# Mutating a nanobody against crystal protein ET79

The target, crystal protein ET79 from Bacteroidota (possibly one domain of it): MARSVKMTVNNNTGKVLKLRPQEPVHGKFTSGPPATIEASGSWTCTTRTGGSYGPEGTVTYETDGGNTTVEFYYNHPVGSGASSYRVSANPSDSMGYEIKGSFKGHDQNITFELYPIS

The starting nanobody: EVQLQASGGGLVQAGGSLRLSCAASGSFDSINVMAWYRQSPGKERELVAKSFRAYKKYADSVKGRFTISNDAAKNTVDLQMNSLKPEDTAVYYCNANVQRYTGTGQRAEDVWGQGTQVTVSS

Backbone model:
Amino acid sequence: MARSVKMTVNNNTGKVLKLRPQEPVHGKFTSGPPATIEASGSWTCTTRTGGSYGPEGTVTYETDGGNTTVEFYYNHPVGSGASSYRVSANPSDSMGYEIKGSFKGHDQNITFELYPIS
Amino acid sequence: EVQLQASGGGLVQAGGSLRLSCAASGSFDSINVMAWYRQSPGKERELVAKSFRAYKKYADSVKGRFTISNDAAKNTVDLQMNSLKPEDTAVYYCNANVQRYTGTGQRAEDVWGQGTQVTVSS
């Protein structure tokens, strides 16, 4: 069964995010992560043709000259397994976040909102 | 299960003020972001104000007139609405992003209150 996840980052931190290129663990990007995110950016990962695994991976951005990272984990398995999404900043207190979406269905739209700490 | 209870709506004359309150209750790991949205007949639900710690975001149409405030210890968010206009007439919904940790990550869930009607007469 085909699965897709469109992921949108809304960046309210006031900092430009720069991509660390990565390939998905499972699936393929049909719209790849943008090289930079100023206000907003998005990517889409989908099941490979004939693949047995739904979209899964981590997309990582950096800022502050590489001293700060934020990782966006996604996993939208085929079958009845629940989807899972995570935002991980390093340092962990460098930004706040919110993960929004229905988290249901074969084709999901997930939004990661990022916030400044101060 | 998490529930949001909104209150404080009503009928008010243009130029008047109202204060909406919303309290979260139930079982959750954390709520860091709370917000107010509104919906007028025939329109899509829109963000009015959002609060994360000291960070506040407002719709352009309400800046300078509305103030969002939150109390993280009580899991409440309030919206002070001043200088109300007829175009502010809508059902106002409280929203919270609830985080739940799992063994493999976390799941986020949007929770919505039942809404409270605000009617501003000219």
């Amino acid at each position: 069964m085909a699965r897709s996840v469109k992921m949108t980052v809304n960046n309210n931190t006031g900092k430009v995010l720069k991509l660390r290129p990565q390939e998905p663990v499972h699936g393929k990007f049909t719209s790849g992560p943008p090289a930079t995110i100023e206000a907003s950016g998005s990517w889409t990962c989908t099941t490979r043709t004939g693949g047995s695994y739904g979209p899964e991976g981590t997309v990582t951005y950096e800022t502050d000259g590489g001293n700060t990272t934020v990782e966006f984990y996604y996993n939208h398995p085929v079958g009845s397994g629940a989807s899972s999404y995570r935002v991980s900043a390093n340092p962990s207190d460098s930004m706040g976040y919110e993960i929004k979406g229905s988290f249901k269905g074969h084709d999901q739209n997930i939004t990661f909102e990022l916030y400044p700490i101060s | 299960e998490v529930q949001l209870q909104a209150s404080g709506g009503g009928l008010v004359q243009a130029g008047g003020s109202l204060r909406l309150s919303c309290a979260a209750s139930g079982s959750f790991d954390s709520i860091n972001v709370m917000a107010w949205y509104r919906q007028s007949p025939g329109k899509e639900r829109e963000l009015v104000a959002k609060s994360f710690r000291a960070y506040k975001k407002y719709a352009d149409s309400v800046k300078g007139r509305f103030t969002i405030s939150n109390d993280a210890a009580k899991n409440t968010v309030d919206l002070q609405m001043n200088s109300l206009k007829p175009e502010d007439t809508a059902v106002y919904y409280c929203n919270a992003n609830v985080q739940r940790y799992t063994g493999t990550g976390q799941r986020a869930e949007d929770v919505w209150g039942q809404g409270t009607q605000v009617t501003v007469s000219s």

The site combined target strand residues (S84–R86, G96–K100, Y115) with loop residues (S83, S92, D93, M95, F103, P116–S118). Numbering is sequential along each chain, with no antibody scheme applied.

All structures and binding outcomes here were computed, and none was measured. Each variant was built on, and compared with, the best design so far, called the baseline. The first baseline was the starting nanobody, which could not be placed reliably on the target.

## 1. Neighbors in CDR3

G105Y+Q106F was predicted to leave binding about the same. Two aromatic rings replaced a glycine and a polar amide, but the nanobody still had no dependable placement, so there were no contacts to compare. The baseline stayed.

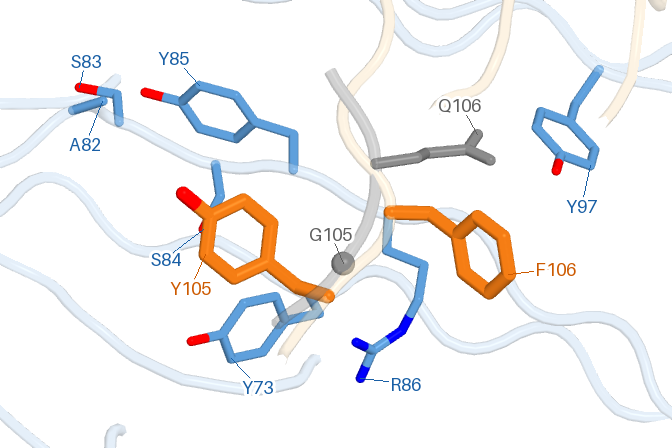
G105Y+Q106F with target S83–R86 and Y97; close-ups show old side chains in gray, new ones in orange and target residues in blue. Here and below, any dashes link polar atoms that lie close in one sampled model; the text goes by what most predictions agree on, which may be fewer bonds.

## 2. Positions 33, 53 and 97

V33Y+R53F+N97E was disfavored by the calculation and dropped. It put rings into CDR1 and CDR2 and a negative charge into CDR3. Neither design settled into a reliable pose, so contacts could not explain the decline.

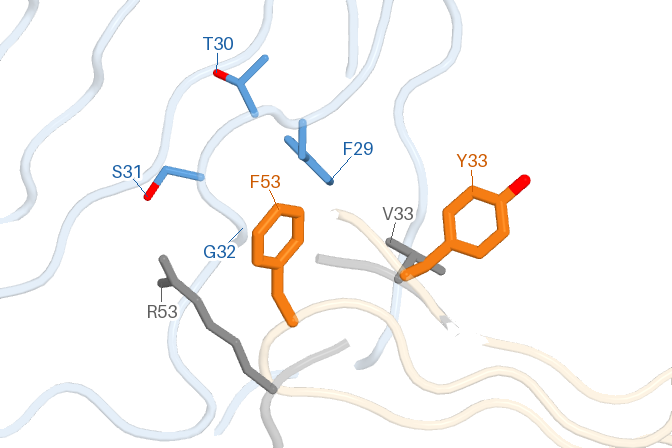
R53F+V33Y with target F29–G32, the old binder laid onto the new pose.

## 3. Positions 52, 97 and 108

F52L+N97L+A108V was expected to hurt binding. Aliphatic side chains replaced a CDR2 ring and an amide and a methyl group in CDR3. The binding mode remained uncertain, and the variant was set aside.

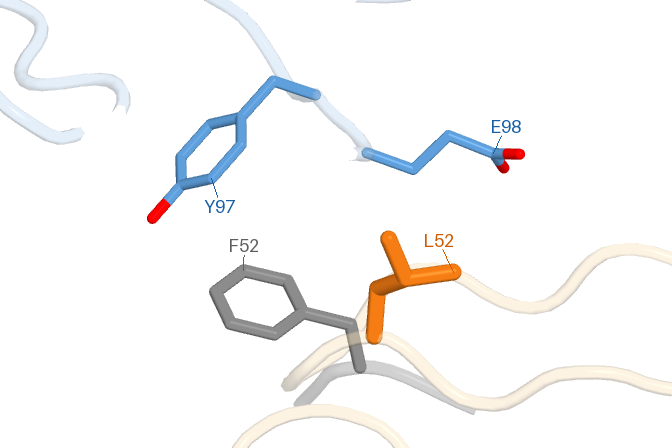
F52L with target Y97 and E98, the old binder laid onto the new pose.

## 4. Positions 55, 97 and 110

Y55R+N97M+D110Q was predicted to bind more weakly and was not kept. Adding an arginine to CDR2 and removing an aspartate from CDR3 made the nanobody more positive, but no interpretable interface emerged. As in variants 2 and 3, the binder's N97 was replaced alongside other residues, so its part was unclear.

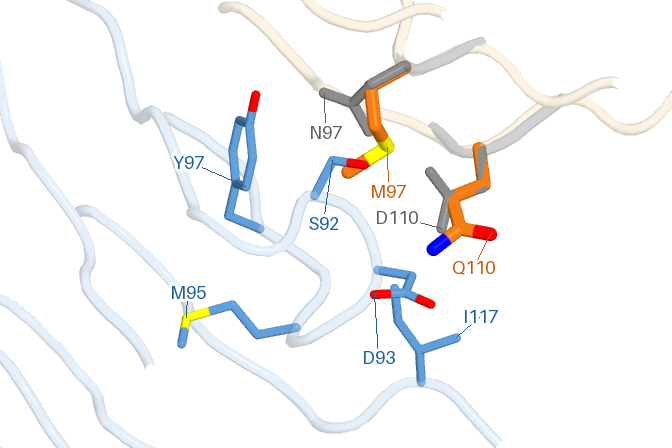
N97M+D110Q with target S92, D93, M95, Y97 and I117, the old binder laid onto the new pose.

## 5. Positions 33, 50 and 55

V33K+K50R+Y55L was computed to be unfavorable. It added a positive charge to CDR1, enlarged one in CDR2 and traded a ring for leucine. The pose was again unresolved, and the starting nanobody remained the baseline.

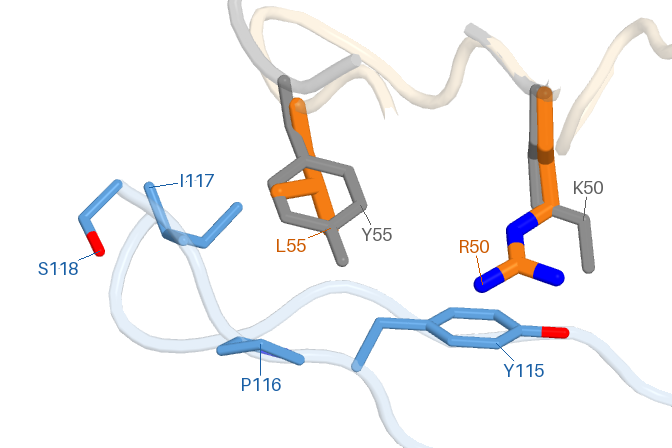
Y55L+K50R with target Y115–S118, the old binder laid onto the new pose.

## 6. Positions 33, 52 and 110

V33A+F52V+D110S was strongly favored by the calculation and became the baseline. The nanobody now took up a defined position. In CDR1, A33 lay against target E98, and in CDR2, V52 rested on target G96 and Y115. S110, in CDR3, made no consistent contact.

Glycine has no side chain, so target G96 leaves the strand's backbone exposed for a compact group to approach. Smaller residues at 33 and 52 may have let the nanobody sit closer, although losing the charge at 110 could also have contributed.

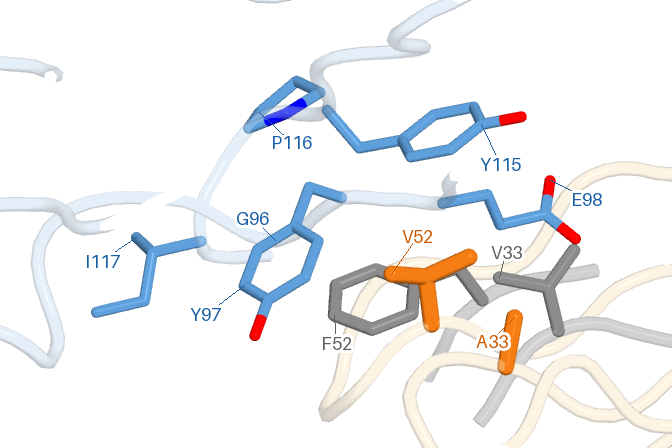
F52V+V33A with target G96–E98 and Y115–I117.

## 7. Positions 55, 106 and 108

Y55F+Q106W+A108S was predicted to strengthen binding, and all three mutations were carried forward. In CDR2, F55 lay against target Y115, P116 and S118, as the tyrosine had. In CDR3, W106 kept the glutamine's backbone hydrogen bonds to target S84 and Y85 and its contact with R86.

The visible change came at 108. Alanine had rested against target I99, whereas serine also hydrogen-bonded to that residue's backbone and reached target F103. That may have helped, but so might a less polar ring at 55 or tryptophan's broad face beside an arginine.

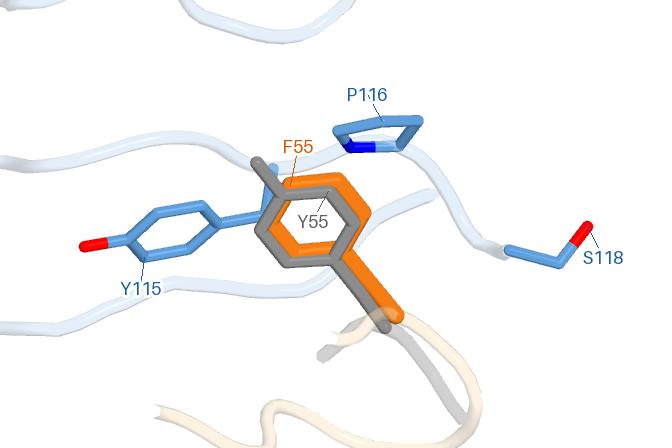
Y55F with target Y115, P116 and S118.

## 8. Positions 33, 54 and 104

A33V+A54S+T104S was predicted to bind much more weakly and was discarded. V33 still touched target E98, and position 104 made no lasting contact before or after. In CDR2, S54 replaced alanine's packing against target S118 with a hydrogen bond to its backbone, while the binder's F55 lost contact with S118.

A new hydrogen bond therefore did not guarantee a better prediction. Valine may have crowded position 33, or serine may have shifted CDR2, but the contacts did not settle which.

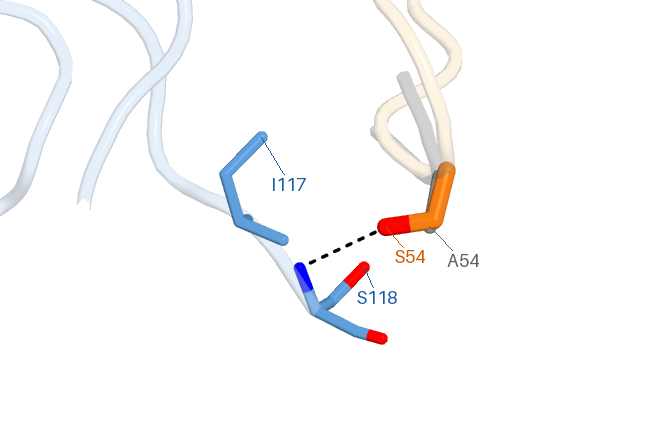
A54S with target I117 and S118.

## 9. Three positions in CDR2

V52F+A54S+F55Y was strongly disfavored by the calculation, leaving the baseline unchanged. The mutated residues had together covered target G96, Y115, P116 and S118, and the variant could no longer be placed reliably. Tyrosine at 55 had been compatible with the pose in variant 6, which pointed suspicion toward the bulky F52 or toward S54.

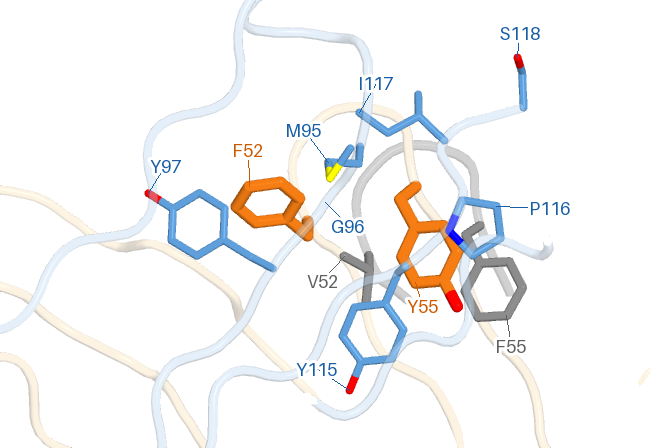
F55Y+V52F with target M95–Y97 and Y115–S118.

## 10. Three positions in CDR3

N97Y+W106Q+S108W was expected to hurt greatly and was not adopted. The binder's N97 had lain against target E98 and, like S108, hydrogen-bonded to the backbone of target I99. With large rings in both places, no reliable pose remained. Crowding and the loss of small polar groups were plausible causes. Glutamine at 106 was less suspect, having made the same contacts as tryptophan in variant 6.

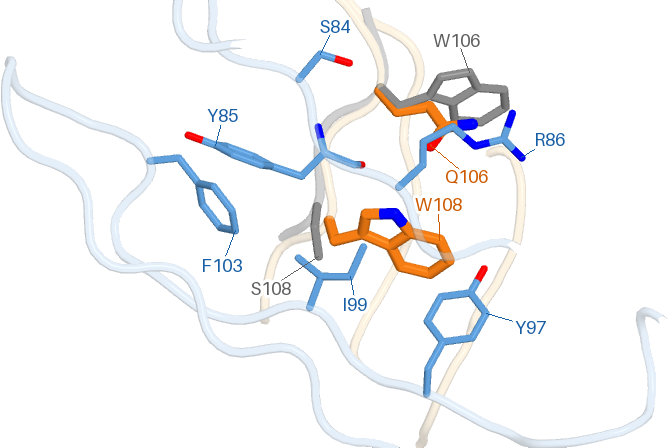
W106Q+S108W with target S84–R86, I99 and F103, the variant laid onto the earlier design's pose.

## 11. Positions 52, 55 and 105

V52I+F55Q+G105R was computed to be highly unfavorable, and the baseline stood. V52 and F55 had shared target Y115, while G105 had only grazed target S84. The variant lost its defined placement. Glutamine may have been a poor substitute for a ring against tyrosine and proline, though the extra bulk at 52 or 105 could also have interfered.

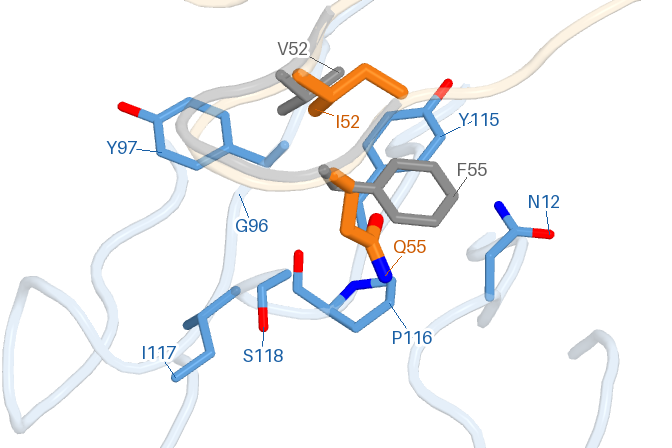
F55Q+V52I with target G96, Y97 and Y115–S118, the variant laid onto the earlier design's pose.

## 12. Positions 53, 55 and 105

R53T+F55N+G105S was predicted to weaken binding sharply and was dropped. The binder's R53 had hydrogen-bonded to the backbone of target S92, a reach that threonine probably could not match. Asparagine also offered far less nonpolar surface than F55 had presented to target Y115 and P116. With the pose now uncertain, neither change could be separated from the serine at 105.

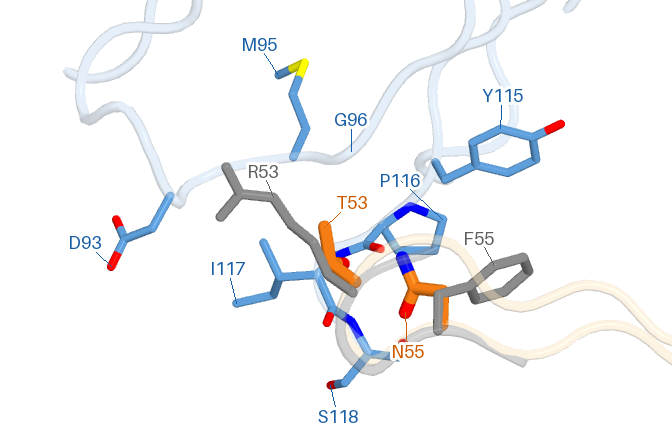
R53T+F55N with target D93, M95, G96 and Y115–S118, the variant laid onto the earlier design's pose.

## 13. Positions 55, 97 and 106

The calculation strongly disfavored F55I+N97Y+W106V, which was not kept. Branched aliphatic residues replaced the rings that had met target Y115, P116 and R86, and tyrosine replaced the amide bonded to target I99. No dependable pose survived. Isoleucine preserved hydrophobicity at 55, so either shape mattered there or the CDR3 mutations were responsible.

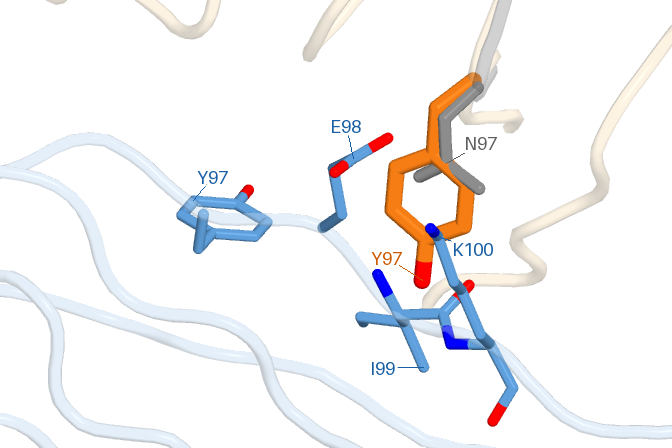
N97Y with target Y97–K100, the variant laid onto the earlier design's pose.

## 14. Positions 52 and 55

V52F+F55Y was predicted to bind far more weakly, and the baseline was retained. This was variant 9 without A54S, and the pose was lost again, so serine at 54 was not needed for that loss. Since variant 6 had accommodated Y55, the likeliest explanation was that phenylalanine was too large for valine's place against target G96 and Y115.

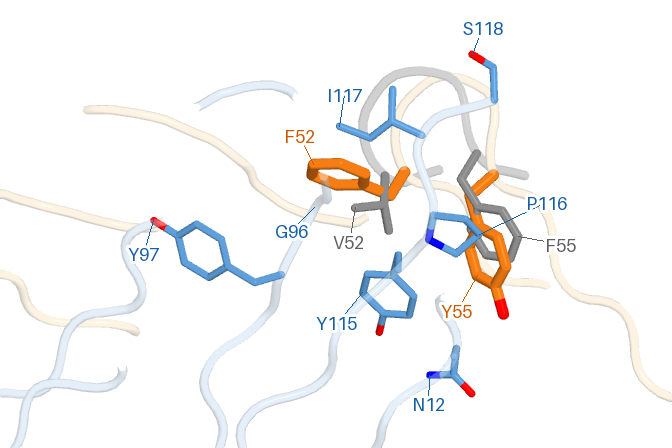
F55Y+V52F with target G96, Y97 and Y115–S118.

## 15. Positions 50 and 107

K50L+R107I was predicted to bind more tightly and became the baseline. In CDR2, K50 had touched target Y115 and formed a salt bridge with target E98, but it also sat near the like charge of target K100. Leucine kept only the Y115 contact. Relief from repulsion, and from the cost of partly burying a charge, may have outweighed the salt bridge.

In CDR3, R107 had brushed target A82 and S83, whereas I107 made no persistent contact. Either mutation could have supplied the gain. The binder's S108 also lost its packing and hydrogen bond with target I99, suggesting that this bond was dispensable.

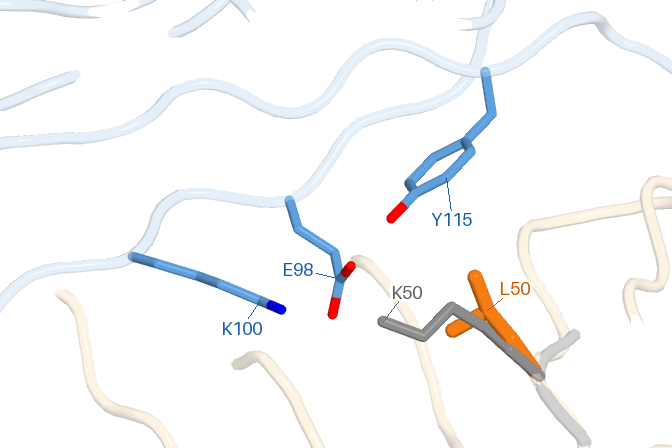
K50L with target E98, K100 and Y115.

## 16. Positions 53 to 55

R53Y+A54G+F55Y was expected to hurt considerably and was not carried forward. Y53 lay against target D93 and I117 but gave up arginine's hydrogen bond to target S92. Alanine at 54 had lightly touched target I117 and S118, while glycine grazed only S118. Y55 kept target Y115 but lost P116 and S118. The new packing at 53 apparently did not offset these losses, and glycine may also have loosened the loop.

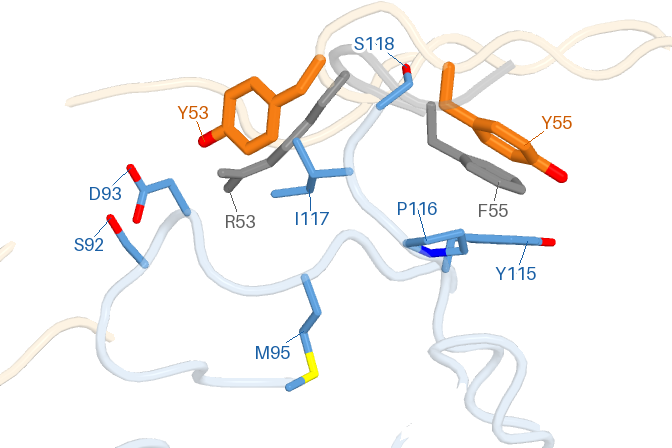
F55Y+R53Y with target S92, D93 and Y115–S118.

## The resulting design

Variant 15 was the best design overall, with a confidently modelled interface and much stronger predicted binding than the start. It carried V33A+K50L+F52V+Y55F+Q106W+R107I+A108S+D110S.

Final sequence: EVQLQASGGGLVQAGGSLRLSCAASGSFDSINAMAWYRQSPGKERELVALSVRAFKKYADSVKGRFTISNDAAKNTVDLQMNSLKPEDTAVYYCNANVQRYTGTGWISESVWGQGTQVTVSS

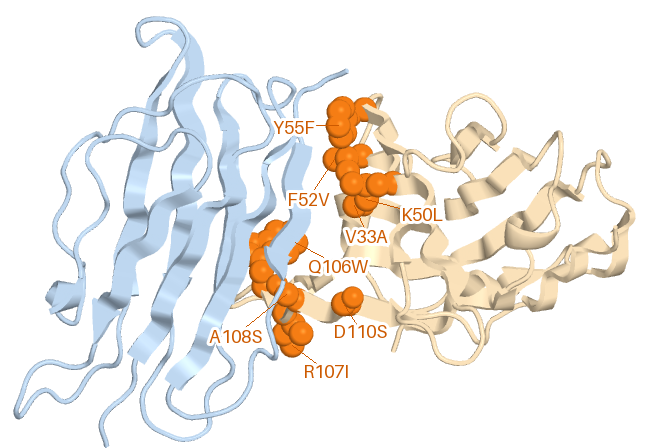
The final complex, with the target in pale blue, the binder in pale orange and side chains that differ from the start as orange spheres.

## What the target wants

Every mutation was tested in combination, so individual preferences remain inferences. The predictions favored a nonpolar CDR2 patch around target Y115: leucine at 50, a compact valine at 52 over target G96, and phenylalanine at 55 extending to target P116 and S118. Beside it, they favored keeping A54 and the long R53, which reached the backbone of target S92.

Along the target's Y97–I99 strand, the favored binder residues were small or polar: N32 against Y97, A33 against E98, and N97 bonded to the I99 backbone. Elsewhere in CDR3, Q99 bonded to the backbone of target Y85, and a small S108 met target F103. W106 lay against target R86 and bonded through its own backbone to target S84.

The predictions argued against combinations that enlarged 33, 52 or 108, replaced N97, R53 or A54, or removed the ring at 55. They also favored doing without the lysine at 50, near target K100, even at the price of a salt bridge.